Researcher: The target is a bacterial GAF domain-containing protein, with this sequence: MKEHEMHYATIIQLTGAISQCKDPEEVAYLTAGGVKNAFKVKGCSIFLIKKGTRELGLTASVGLSDEYLNKGPVAYMQEITEAKDQVPIAIYDVQDDPRIQYPEEAKKEGIASLLGVPIIAGNNVIGALRVYTSEPWEFSIQDITILQAVAQICGMAMDMCRMYKGYKTSIEILKNLKGKAAFVLPDVV

The starting minibinder is: MNFDDDDFSSEELMEILKKLLDELKNIKKEAEKSDDDDEDFPKRVDKTLTGLFQVIIALVRRR

Modeller: The structures and effects discussed here are computed predictions, plausible but not verified by measurement.

Researcher: Do L21K, D36I and L49V together give the target a stronger partner than the starting design?

Modeller: No, a far weaker one is predicted, with no reliable bound structure. The binder's L21, in helix 1, originally rests against target A149 and I153, and its L49, in helix 2, against target T15 and I18. Loop residue D36 only grazes target Y167. Burying a charge or shortening a leucine could each be costly.

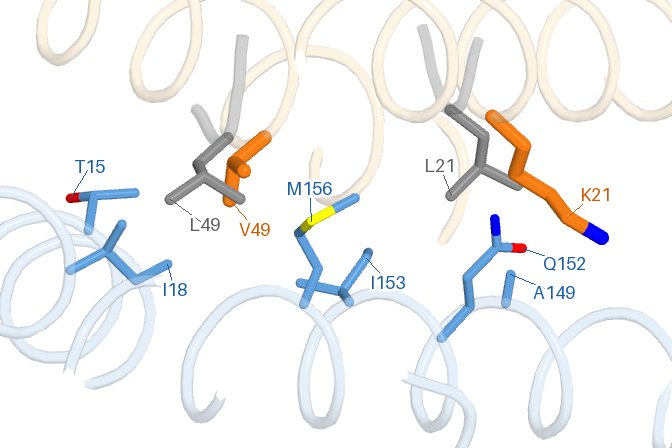
L21K and L49V near target T15, I18, A149 and I153, with old side chains gray, new ones orange and target residues blue. Throughout, dashed lines are the polar contacts of just the one model drawn; the text follows the consensus of the predictions, so the two can differ.

Researcher: What's the likely effect of L17M with L52F?

Modeller: Likely no real change. In helix 1, methionine keeps the contact with target A149 and adds I146. In helix 2, phenylalanine keeps target I153 and adds A149. These greasy replacements seem tolerated without benefit, so the starting design stays.

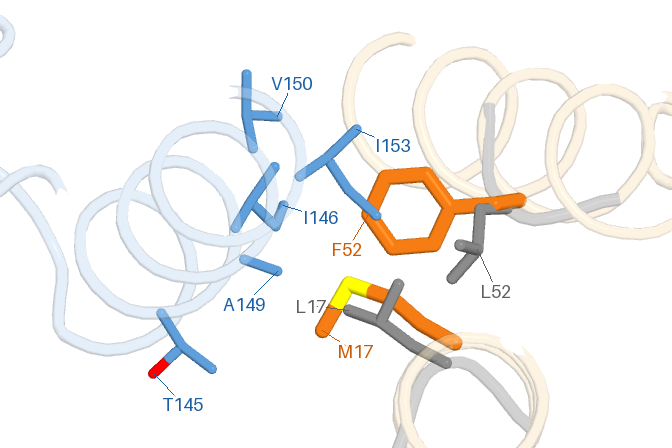
L17M and L52F beside target I146, A149 and I153.

Researcher: If I introduce M14F, what happens to binding?

Modeller: Predicted binding increases. The helix 1 methionine meets target T145, while phenylalanine also reaches Q142 and I146. The broad ring probably covers this surface more fully. This becomes the best design so far.

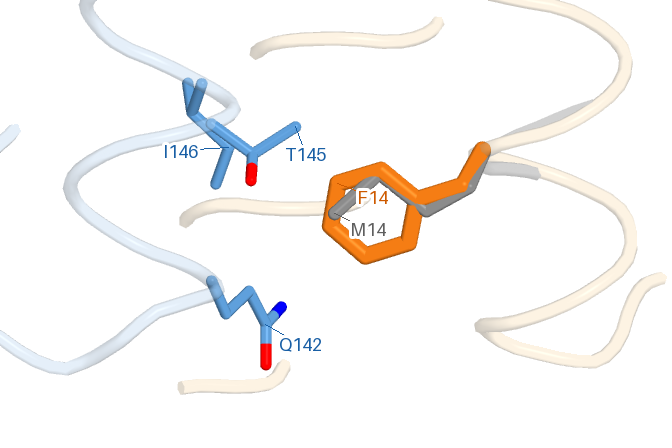
M14F beside target Q142, T145 and I146.

Researcher: Could F41Y, L52F and L59N weaken the interaction?

Modeller: Yes, likely by a lot, and the mutant has no dependable placement. Beforehand, these helix 2 residues cover target M160 and Y164, I153, and I146, respectively. L52F appears in an earlier, neutral mutant, so I suspect the polar groups added at 41 or 59.

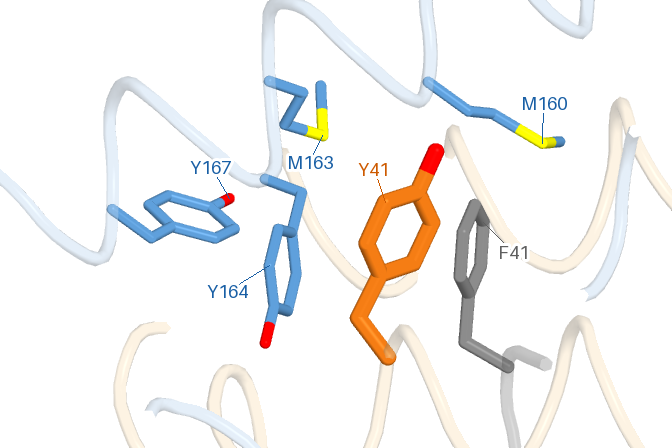
F41Y near target M160, M163, Y164 and Y167.

Researcher: Does E32V make a stronger partner than the best design so far?

Modeller: No, a weaker one is expected. Both side chains touch target M163 from helix 1, and binder K28 loses contact with target M156. The contacts explain little, though valine's poor fit to helices may matter.

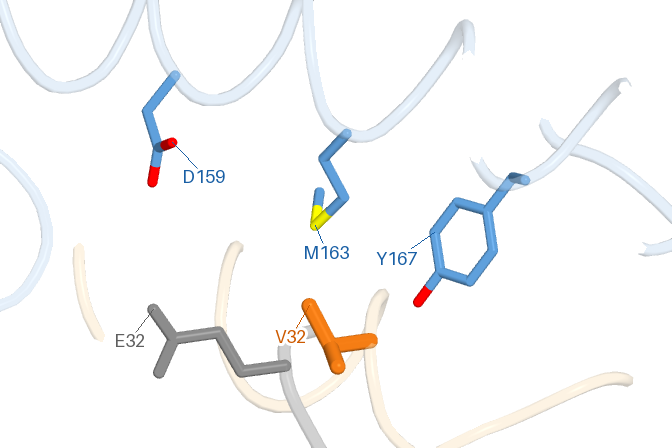
E32V near target D159, M163 and Y167.

Researcher: What would R63Q probably do?

Modeller: Likely a large loss in binding, with no trustworthy complex. The binder's terminal arginine lies against target F39 and forms a salt bridge with D143. Glutamine is shorter and neutral, so the charge pair probably helps anchor this end.

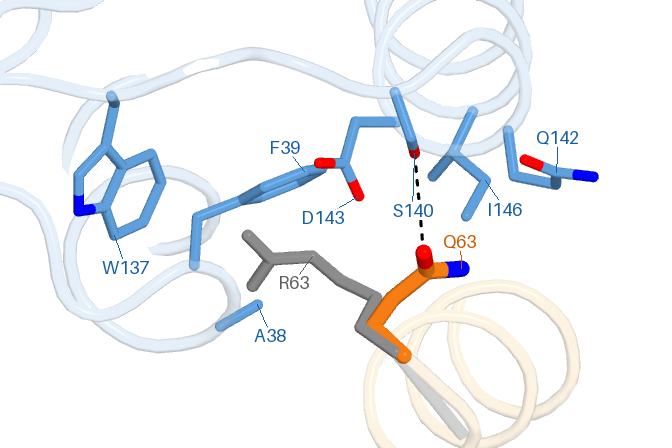
R63Q near target F39, D143 and I146.

Researcher: Suppose I combine T50A, F53W and I57L in helix 2. What happens?

Modeller: Binding is predicted to increase. Alanine settles against target T15, which threonine only brushes. Tryptophan keeps target I11, L14 and I153 and trades T15 for V150, while leucine moves from target I11 to H7 and Y8. The larger ring may fill the hydrophobic patch better, but no single substitution can take the credit. All three are carried forward.

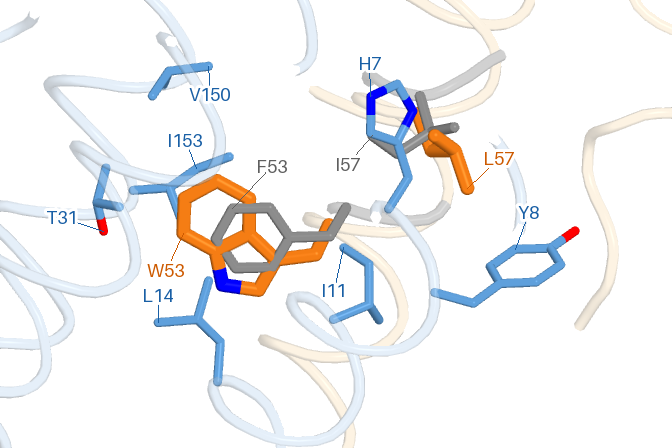
F53W and I57L among target H7, Y8, I11, L14, V150 and I153.

Researcher: Could A31F with L57I loosen the interaction?

Modeller: Unlikely; they should strengthen it. Alanine in helix 1 hardly reaches target M163, whereas phenylalanine lies against M163, Y164 and Y167, a good setting for an aromatic ring. Position 57 returns to isoleucine and to target I11. The ring plausibly drives the gain, though it isn't tested alone. This is now the best design so far.

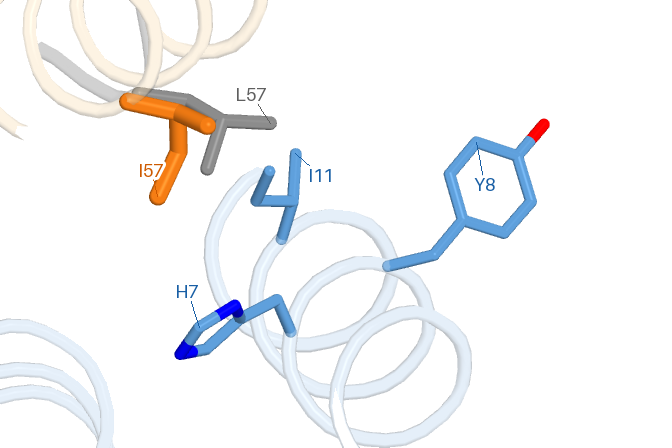
L57I beside target H7, Y8 and I11.

Researcher: Would K25Q give the target a stronger partner?

Modeller: No, an equivalent one is predicted. The helix 1 lysine skims target Q152 and M156, and glutamine sits against M156. The charge seems dispensable, but removing it gains nothing, so K25 stays.

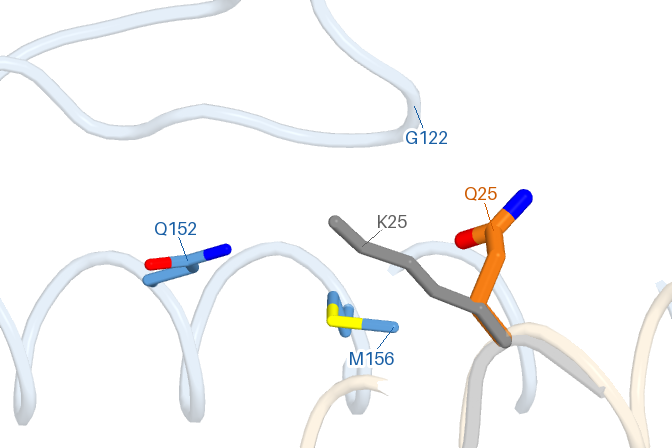
K25Q beside target Q152 and M156.

Researcher: What should I expect from E39D with P42F?

Modeller: Likely a loss in binding. Loop position 39 goes from no lasting contact to a faint one with target Y164 and K168. In helix 2, proline fits against target I18, S19 and Y164, and phenylalanine swaps S19 for M163. Binder F31 loses target Y167 and binder F41 loses target I18, which suggests crowding.

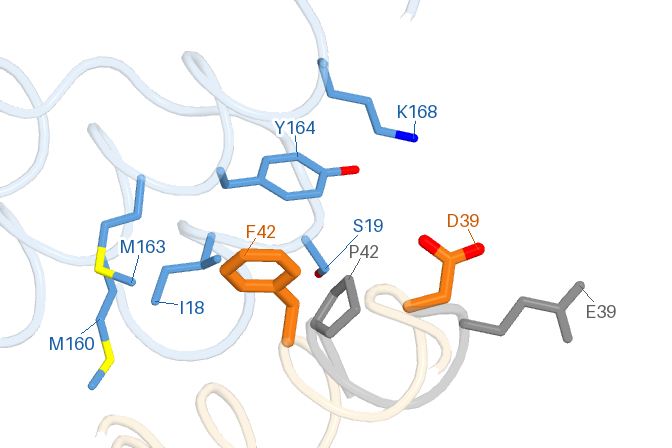
E39D and P42F near target I18, S19, M163, Y164 and K168.

Researcher: And if I introduce P42F with V45F?

Modeller: Predicted binding stays put. F42 again gives up target S19, now gaining M160 and Y167. Further along helix 2, F45 keeps valine's contacts with target I18 and M160 and adds M156 and A157. Binder L24, F31 and E32 lose contacts, so gains and losses may cancel. Neither substitution is kept.

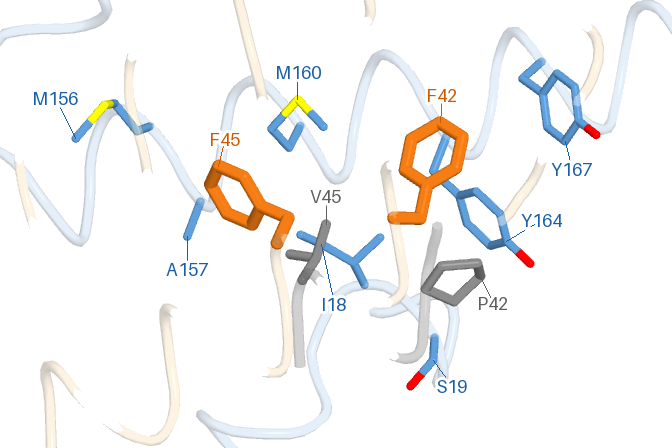
P42F and V45F among target I18, M156, A157, M160, Y164 and Y167.

Researcher: Could P42F with D46V weaken the interaction?

Modeller: Yes, it likely weakens it greatly, and the binder shifts position. D46, in helix 2, hydrogen-bonds to the backbone of target I18 and S19, and to the S19 side chain. Valine's side chain cannot do that, and only touches target T15 and L177. F42 retains just target Y164.

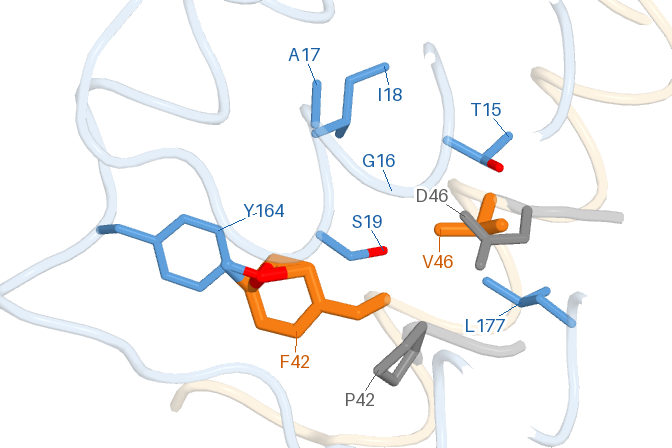
P42F and D46V near target T15, I18, S19, Y164 and L177.

Researcher: Does L24M with D46V make a stronger partner?

Modeller: No, a much weaker one is predicted. Methionine in helix 1 keeps leucine's contacts with target M156 and M160. V46 touches target T15 and I18, but the hydrogen bonds vanish, and binder P42 loses target I18 and S19. Both D46V mutants fare badly, suggesting that the aspartate holds this region in place.

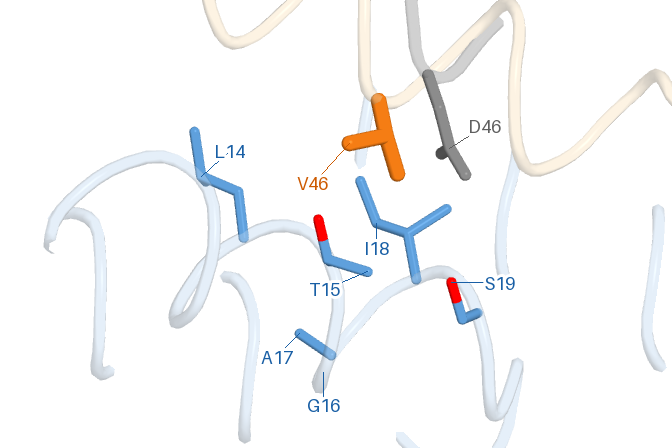
D46V beside target T15, G16, I18 and S19.

Researcher: What's the likely effect of F14V, K28D and A50N?

Modeller: Likely a severe loss, with no convincing bound arrangement. K28, in helix 1, forms a salt bridge with target D159, which aspartate would be expected to repel. Valine also shrinks the side chain facing target T145, and asparagine puts polar bulk against target T15. Any of these could contribute.

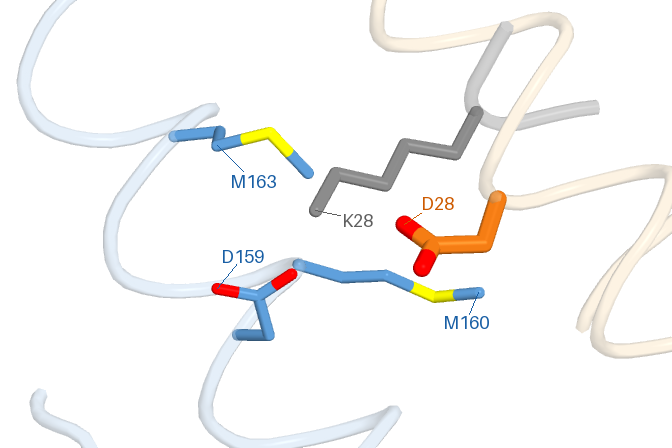
K28D near target D159, M160 and M163.

Researcher: What happens to binding with L52N?

Modeller: It decreases sharply in the prediction, and the binder finds no reliable position. Leucine covers target I153, as does the apparently tolerated phenylalanine. A polar amide is probably a poor partner for that hydrocarbon surface.

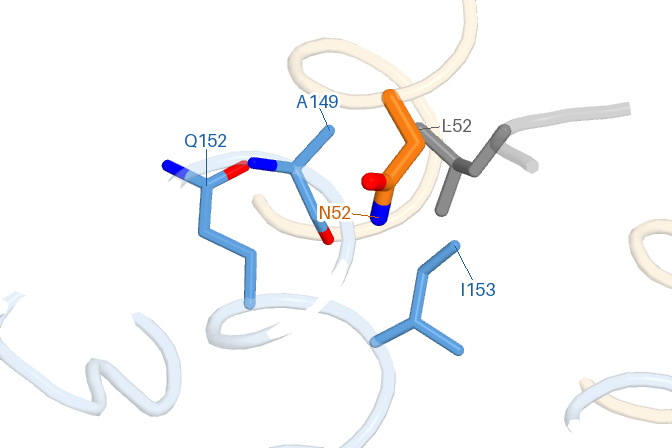
L52N beside target A149, Q152 and I153.

Researcher: Might K25Q with P42F weaken the interaction?

Modeller: Yes, it likely does. Q25 meets target M156 as before. F42 reaches target M163 and Y167 but leaves S19, while binder F41 loses target I18 and M160. Since K25Q alone is neutral, P42F is the probable cause.

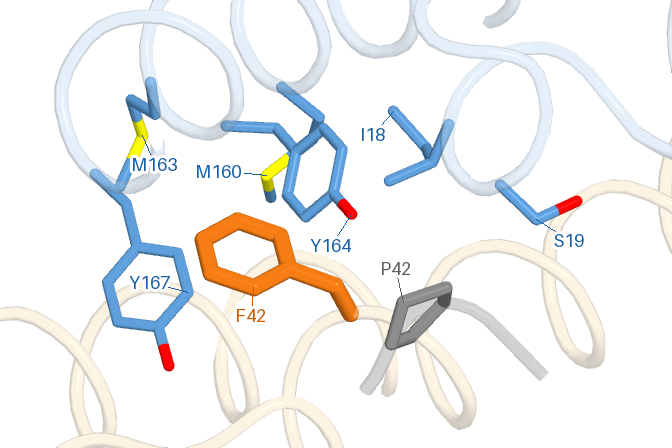
P42F among target I18, S19, M160, M163, Y164 and Y167.

Researcher: Is the partner stronger with S34G and P42F?

Modeller: No, it is expected to be weaker. Neither serine nor glycine at loop position 34 holds a contact with the target. F42 keeps target I18 and Y164 but not S19, and binder F41 loses target I18, M160 and Y164. The new ring seems to displace its neighbour.

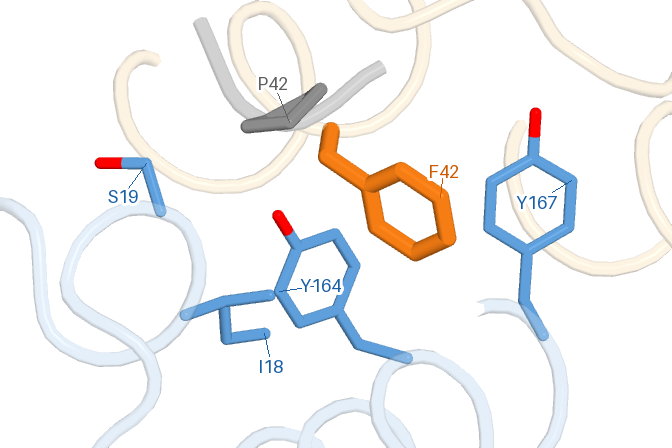
P42F near target I18, S19, Y164 and Y167.

Researcher: What would E32R with P42F likely do?

Modeller: Likely a loss in binding. Arginine abandons the glutamate's contact with target M163. F42 again trades target S19 for M163 and Y167, while binder F31 loses target Y167. The two rings may compete for that surface, though E32R could share the blame.

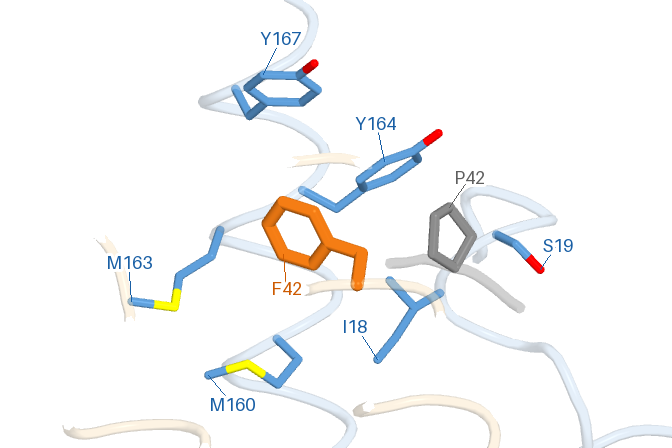
P42F beside target I18, S19, M163, Y164 and Y167.

Researcher: Which design is best overall?

Modeller: The one carrying M14F, A31F, T50A and F53W. It is predicted to bind far better than the starting design, with a confidently modelled interface. Its sequence is: MNFDDDDFSSEELFEILKKLLDELKNIKKEFEKSDDDDEDFPKRVDKTLAGLWQVIIALVRRR

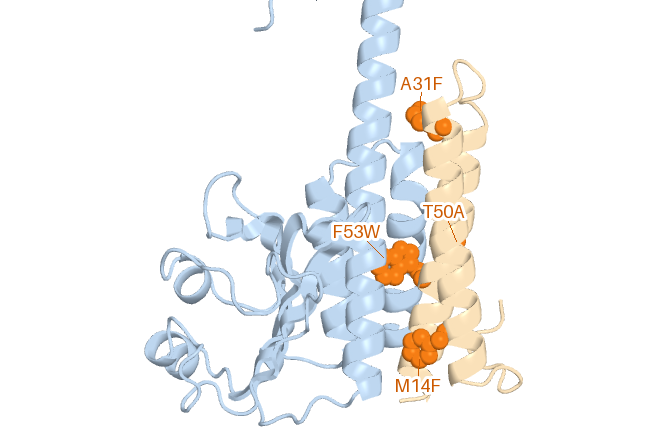
The final complex, with the target pale blue, the binder pale orange and side chains that differ from the start as orange spheres.

Researcher: What does this target want from a binder?

Modeller: The predictions favor a hydrophobic face across both binder helices. That means aromatic rings at 14 against target T145, at 31 and 41 around target M163 and Y164, and at 53 against target I11, L14, V150 and I153. Position 52 needs a greasy side chain for target I153, supported by nonpolar residues at 21, 24, 49 and 59. Compact P42 and A50 suit the surface around target S19 and T15.

They also favor specific polar anchors: binder K28 paired with target D159, binder R63 with target D143, and binder D46 hydrogen-bonded to target I18 and S19. The evidence for 28 and 46 comes only from combined substitutions. Avoid removing those anchors, putting polar groups into the hydrophobic face, placing valine at 32, or crowding position 42 with a ring.